Shaping a minibinder against a DUF2188 domain

The target was a DUF2188 domain-containing protein from Luteibacter anthropi, possibly just one domain of it: MSPIFIFYPEINGRSWRVLVSGGKKTEFAKEGQAVAFAMSSAETLKRRGRAVKVFKESLAGHWVQLPIPVSSTQLPLGG

The starting binder had 69 residues: GIYRIIRDNKIYEKDKDGKYIFIESNTSELDVEMDESDVEEIKNEPVIRVYLKGNNYKREATYEIERID

Structure prediction before any mutation:
Amino acid sequence: MSPIFIFYPEINGRSWRVLVSGGKKTEFAKEGQAVAFAMSSAETLKRRGRAVKVFKESLAGHWVQLPIPVSSTQLPLGG
Amino acid sequence: GIYRIIRDNKIYEKDKDGKYIFIESNTSELDVEMDESDVEEIKNEPVIRVYLKGNNYKREATYEIERID
Repeated sequence: MSPIFIFYPEINGRSWRVLVSGGKKTEFAKEGQAVAFAMSSAETLKRRGRAVKVFKESLAGHWVQLPIPVSSTQLPLGG
Repeated sequence: GIYRIIRDNKIYEKDKDGKYIFIESNTSELDVEMDESDVEEIKNEPVIRVYLKGNNYKREATYEIERID
């Protein structure tokens, strides 16, 4: 299983960090950019046959598992 | 390995003199399979300071990580 972590900024509204398993942290100015990068990374790992989970740290300091969109891992029209 | 990520959160409220007074703490846990390199990256996360409600509240957060398998 390959986790992806999205860390809450050190100071409000700045420096969202994303850690993709096995890599280095990547910084983003905005939450949406961090989430988009995490989902793109998750898609890449799933295409390589890896089980992937995306975890995001909330404002309150709790981990929330984000759903990964199923449309990219599913062949609904082909099914 | 399987690791437990423990986030320790301390909450402070600013008094009328502008001093932050400790009011509560809480913890959150996440059990996750990851590599030791990921553990190192998480341990290198800074102490997080988040100011809320016009700086009336401060949250300070640290990590602890345990191997549990």

The target's site spanned a strand surface bearing Phe5, Phe7, Leu19, Phe55 and Trp63, with loops around Glu10, Lys25 and Ala60. Every structure and binding effect here was predicted by computer, with no experimental measurements. Below, swapped residues belong to the binder and their partners to the target.

The first design combined p.Arg7Lys and p.Leu30Tyr and was predicted to bind far more weakly than the start. Arg7 had formed a salt bridge with Glu57, and Leu30 had rested against Phe55 and Trp63. The variant could not be placed reliably, leaving the cause unclear. The starting binder remained the current lead.

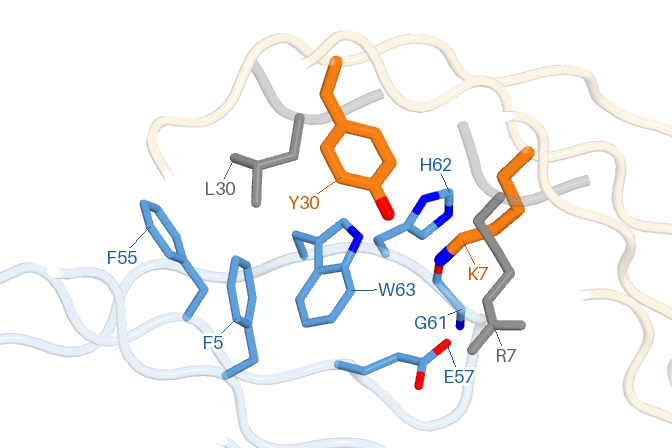
The p.Arg7Lys and p.Leu30Tyr variant laid onto the earlier pose near target Phe55, Glu57 and Trp63, with old side chains gray, new ones orange and target residues blue. Dashes in these pictures mark polar contacts in a single prediction; the description keeps to bonds found in a majority of the models.

With p.Ile48Val and p.Val50Thr, computed binding hardly moved. Val48 gave up its predecessor's contact with Glu10, while Thr50 kept Tyr8 and added Leu59, perhaps an even trade. Neither swap was kept.

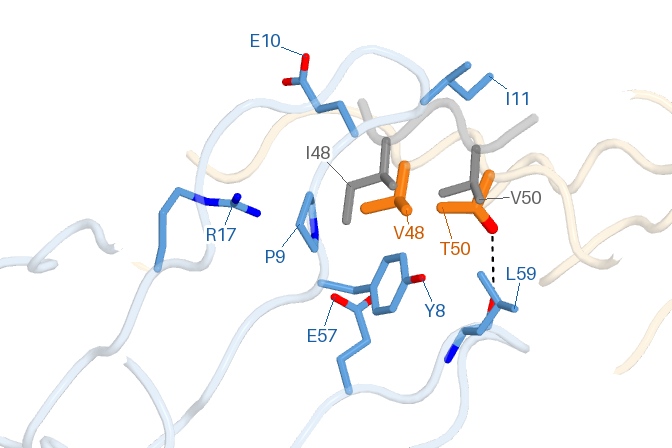
Swaps p.Ile48Val and p.Val50Thr near target Tyr8, Glu10 and Leu59.

Together, p.Arg49Phe, p.Val50Ser and p.Leu52Ala left the modelled interaction about as strong. Phe49 lay against Tyr8 and Glu10 in place of a backbone hydrogen bond, Ser50 met Ile11, and Ala52 fell short of Leu59. This strand seemed tolerant, but the current lead stood.

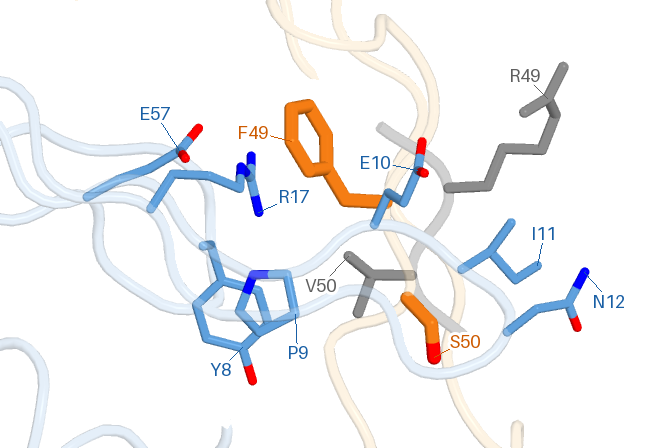
Swaps p.Arg49Phe and p.Val50Ser near target Tyr8, Glu10 and Ile11.

The design with p.Tyr51Ile and p.Tyr63Met was predicted to bind more tightly and became the current lead. Ile51 traded a backbone hydrogen bond to Asn12 for packing against Tyr8 and Glu10. Met63 abandoned the tyrosine's contacts with Phe7, Glu57 and Trp63, while the binder's Ile11 and Asn26 reached Ala60. The binder may have settled into a better fit, though neither swap was tested alone.

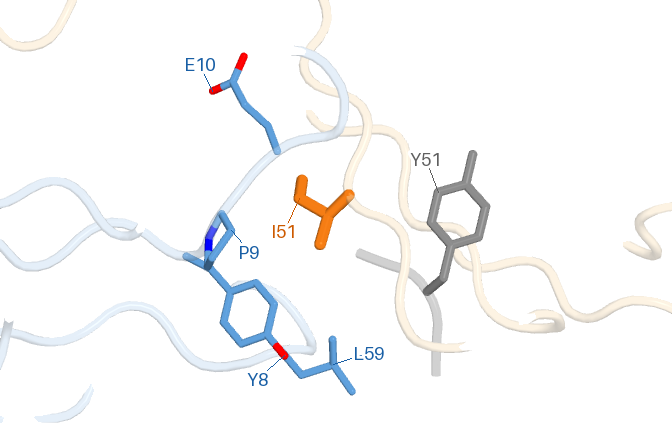
Swap p.Tyr51Ile near target Tyr8 and Glu10, with the old binder laid onto the new pose.

Computed binding fell steeply with p.Met34Phe, p.Glu41Thr and p.Tyr57Leu. Phe34 touched Pro3 instead of Phe5, the short Thr41 kept Leu19 but lost Lys24 and Lys25, and Leu57 let go of Leu59. Losses in several places probably added up, and the swaps were dropped.

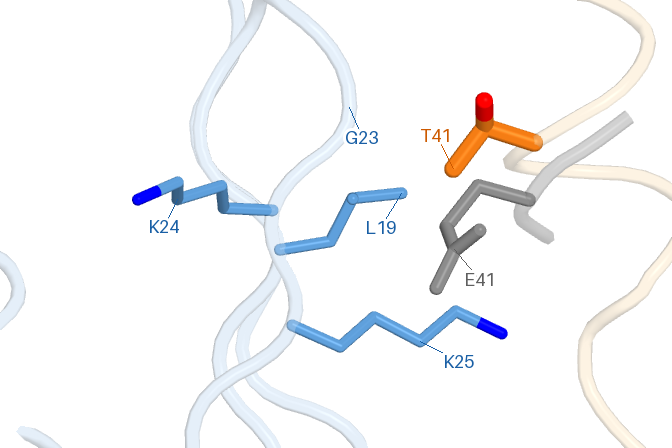
Swap p.Glu41Thr near target Leu19, Lys24 and Lys25.

Next came p.Arg7Gln, p.Ile42Leu and p.Asn44Lys, and the modelled interaction got stronger. Gln7 replaced the salt bridge with hydrogen bonds to Glu57, Trp63 and the Gly61 backbone. Leu42 still covered Phe5, Phe7 and Leu19, and Lys44 lost a backbone bond to Lys25. An amide can both donate and accept hydrogen bonds, which may suit position 7, but the credit could not be divided. This became the current lead.

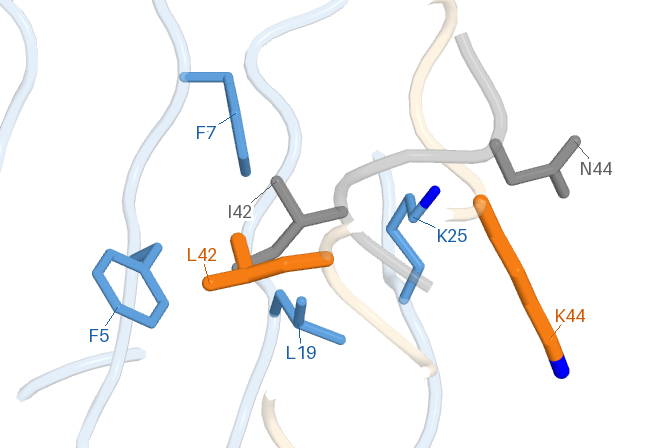
Swaps p.Ile42Leu and p.Asn44Lys near target Phe5, Phe7, Leu19 and Lys25.

Adding p.Ile51Trp and p.Tyr57Lys made the design less likely to bind, by the model. Trp51 left Tyr8 and only grazed Pro9 and Ile11, while Lys57 lost the tyrosine's packing and hydrogen bond with Leu59. Either loss could have mattered, and both swaps were discarded.

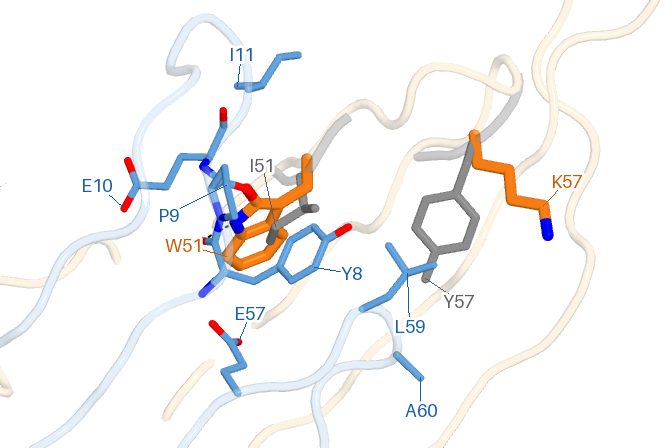
Swaps p.Ile51Trp and p.Tyr57Lys near target Tyr8, Pro9, Ile11 and Leu59.

The pair p.Asn9Ser and p.Tyr57Phe was computed to be roughly neutral. Ser9 lost the hydrogen bond to the Gly61 backbone, and Phe57 still leaned on Leu59 without bonding to it. Both hydrogen bonds thus looked dispensable. The current lead stayed.

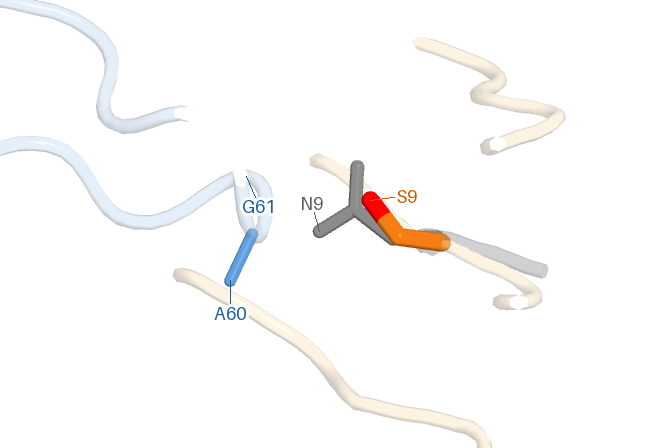
Swap p.Asn9Ser near target Ala60 and Gly61.

A design carrying p.Val32Trp and p.Leu52Ile was predicted to bind much more weakly and was set aside. Trp32 added Met1 and Lys53 to the valine's partners, Pro3 and Phe55, and Ile52 stayed on Ile11. The binder's Gln7 and Ser28 lost hydrogen bonds to the target's Trp63, so the large ring may have nudged the neighboring strands.

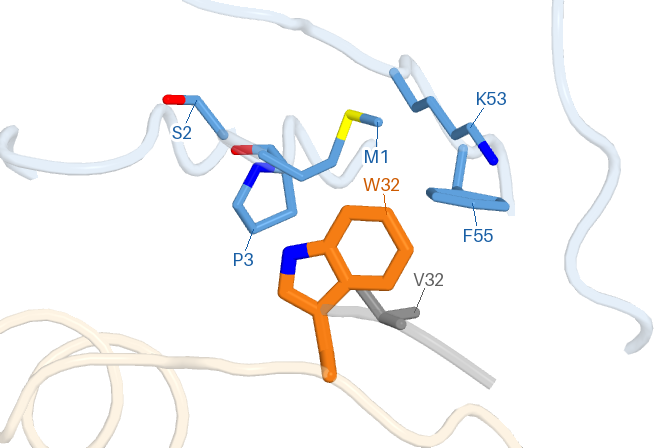
Swap p.Val32Trp near target Met1, Pro3, Lys53 and Phe55.

For p.Asp38His with p.Ile51Phe, computed binding went sharply down. His38 spread onto Phe5 and Leu19 but lost the aspartate's hydrogen bond to Ser21. Phe51 added Pro9 and Glu10 to Tyr8, while the binder's Asn9 came away from Gly61. Broader contact evidently did not ensure a better fit, and the current lead held.

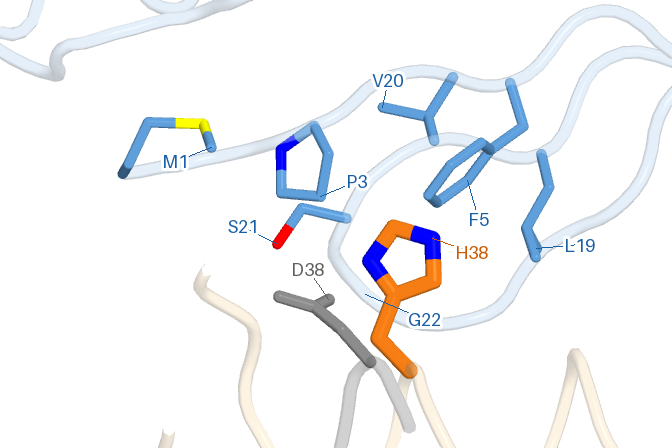
Swap p.Asp38His near target Pro3, Phe5, Leu19 and Ser21.

The combination of p.Glu41Tyr, p.Glu45Gln and p.Arg59Asn was computed to be unfavorable and was not kept. Tyr41 lay against Leu19 and Lys25. Gln45 exchanged salt bridges with Arg17 and Lys25 for a hydrogen bond to Arg17, and Asn59 still bonded to the loop backbone but lost the salt bridge with Glu57. Removing these charge pairs plausibly contributed.

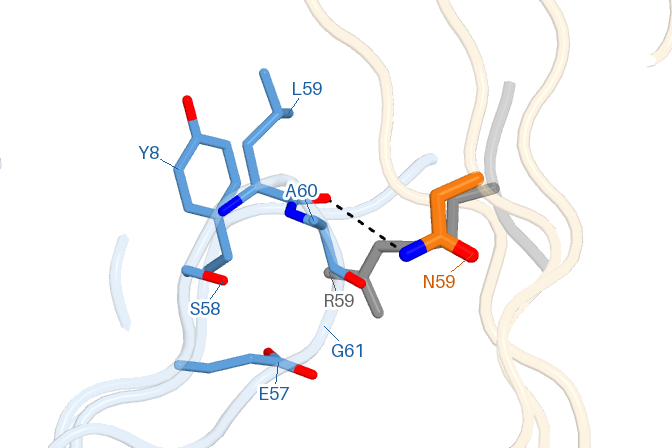
Swap p.Arg59Asn near target Glu57, Leu59 and Ala60.

With p.Arg49Asp and p.Arg59Trp, the modelled interaction got far weaker. Both arginines had paired with Glu57 in the current lead, and an aspartate could be repelled by Glu57 and Glu10. That remained a guess, since no dependable pose emerged. The swaps went no further.

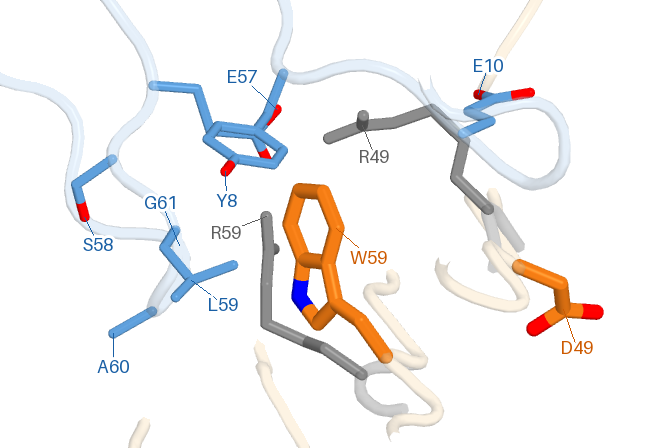
The p.Arg49Asp and p.Arg59Trp variant laid onto the earlier pose near target Glu10, Glu57 and Leu59.

Swapping in p.Met34Trp and p.Lys53Glu left the binder far less likely to bind, by the model. Trp34 still touched Pro3 and Phe5, and Glu53 retained both the Tyr8 hydrogen bond and the Leu59 contact. These contacts did not explain the drop. The current lead was unchanged.

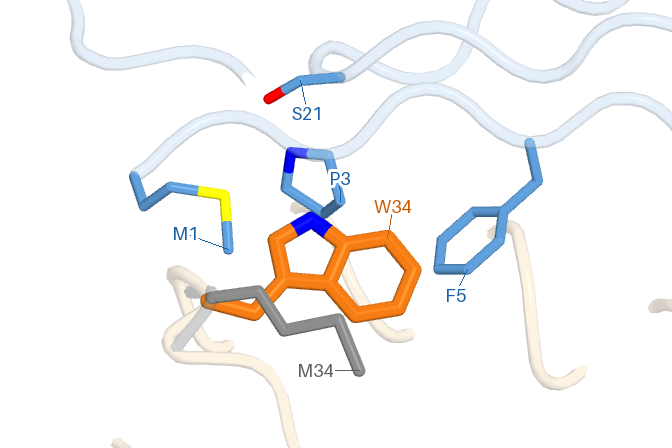
Swap p.Met34Trp near target Pro3 and Phe5.

The trio p.Asn26Thr, p.Glu33Leu and p.Lys53Leu was predicted to bind about as tightly as the current lead, which stayed. Thr26 drew back from Ala60 and His62, Leu33 gained a firmer contact with Met1, and Leu53 kept Leu59 without bonding to Tyr8. Gains and losses may have cancelled.

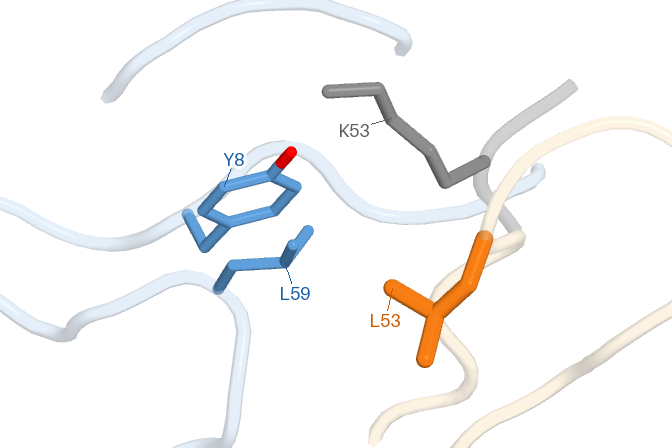
Swap p.Lys53Leu near target Tyr8 and Leu59.

Computed binding went up with p.Leu42Val and p.Lys53Val, giving a new current lead. Val42 kept Phe5 and Phe7 but released Leu19, and Val53 kept only Leu59. Meanwhile the binder's Val32, Asp38 and Glu41 regained Phe5, the Gly22 backbone and Lys24, respectively. The smaller side chains may have let the binder sit more snugly.

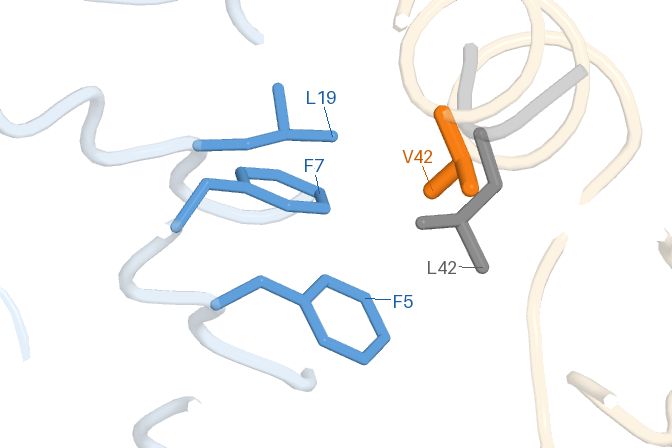
Swap p.Leu42Val near target Phe5, Phe7 and Leu19.

The design with p.Asn26Asp, p.Asp38Glu and p.Glu45Asp was computed to be strongly unfavorable and was dropped. Asp26 bonded to His62 instead of the Ala60 backbone, and Glu38 kept Ser21 but lost Gly22. Asp45 retained both salt bridges, yet lost its packing against Phe7 and sat near the like-charged Glu10. Side-chain length may have mattered as well as charge.

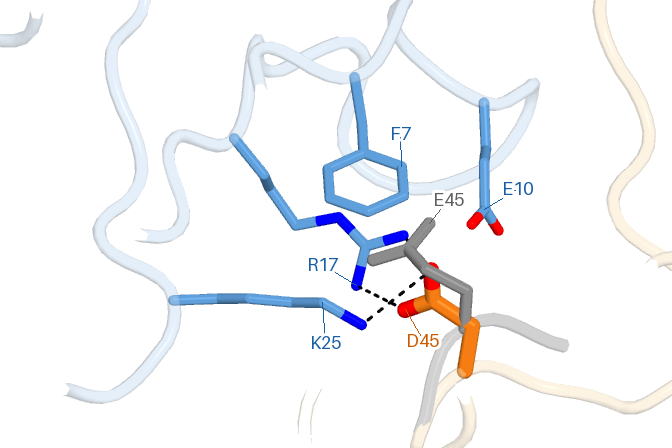
Swap p.Glu45Asp near target Phe7, Glu10, Arg17 and Lys25.

The best design overall carried p.Arg7Gln, p.Ile42Val, p.Asn44Lys, p.Tyr51Ile, p.Lys53Val and p.Tyr63Met. It had a confidently modelled interface and was predicted to bind far more tightly than the start.

Its sequence was: GIYRIIQDNKIYEKDKDGKYIFIESNTSELDVEMDESDVEEVKKEPVIRVILVGNNYKREATMEIERID

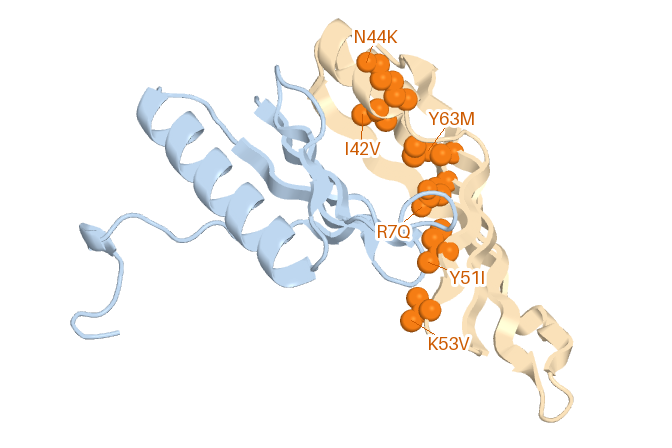
The final complex, with the target pale blue, the binder pale orange and side chains differing from the start as orange spheres.

Although swaps were always tested in groups, the predictions favored modest nonpolar side chains over the target's hydrophobic surface: binder Ile5, Leu30, Val32, Met34 and Val42 across Pro3, Phe5, Phe7, Phe55 and Trp63. They also favored Ile51 against Tyr8, and Val53 and an aromatic residue at 57 against Leu59.

Around that core, they favored binder Gln7 bonding to Glu57 and Gly61, Asp38 at Ser21, Glu41 and Glu45 facing Lys24, Lys25 and Arg17, and Arg59 pairing with Glu57. The predictions argued against aromatic swaps at binder positions 30, 32, 34 and 51, an acid at 49 or 53, and replacing the acids at 38, 41 and 45, even with a close relative at 38 or 45.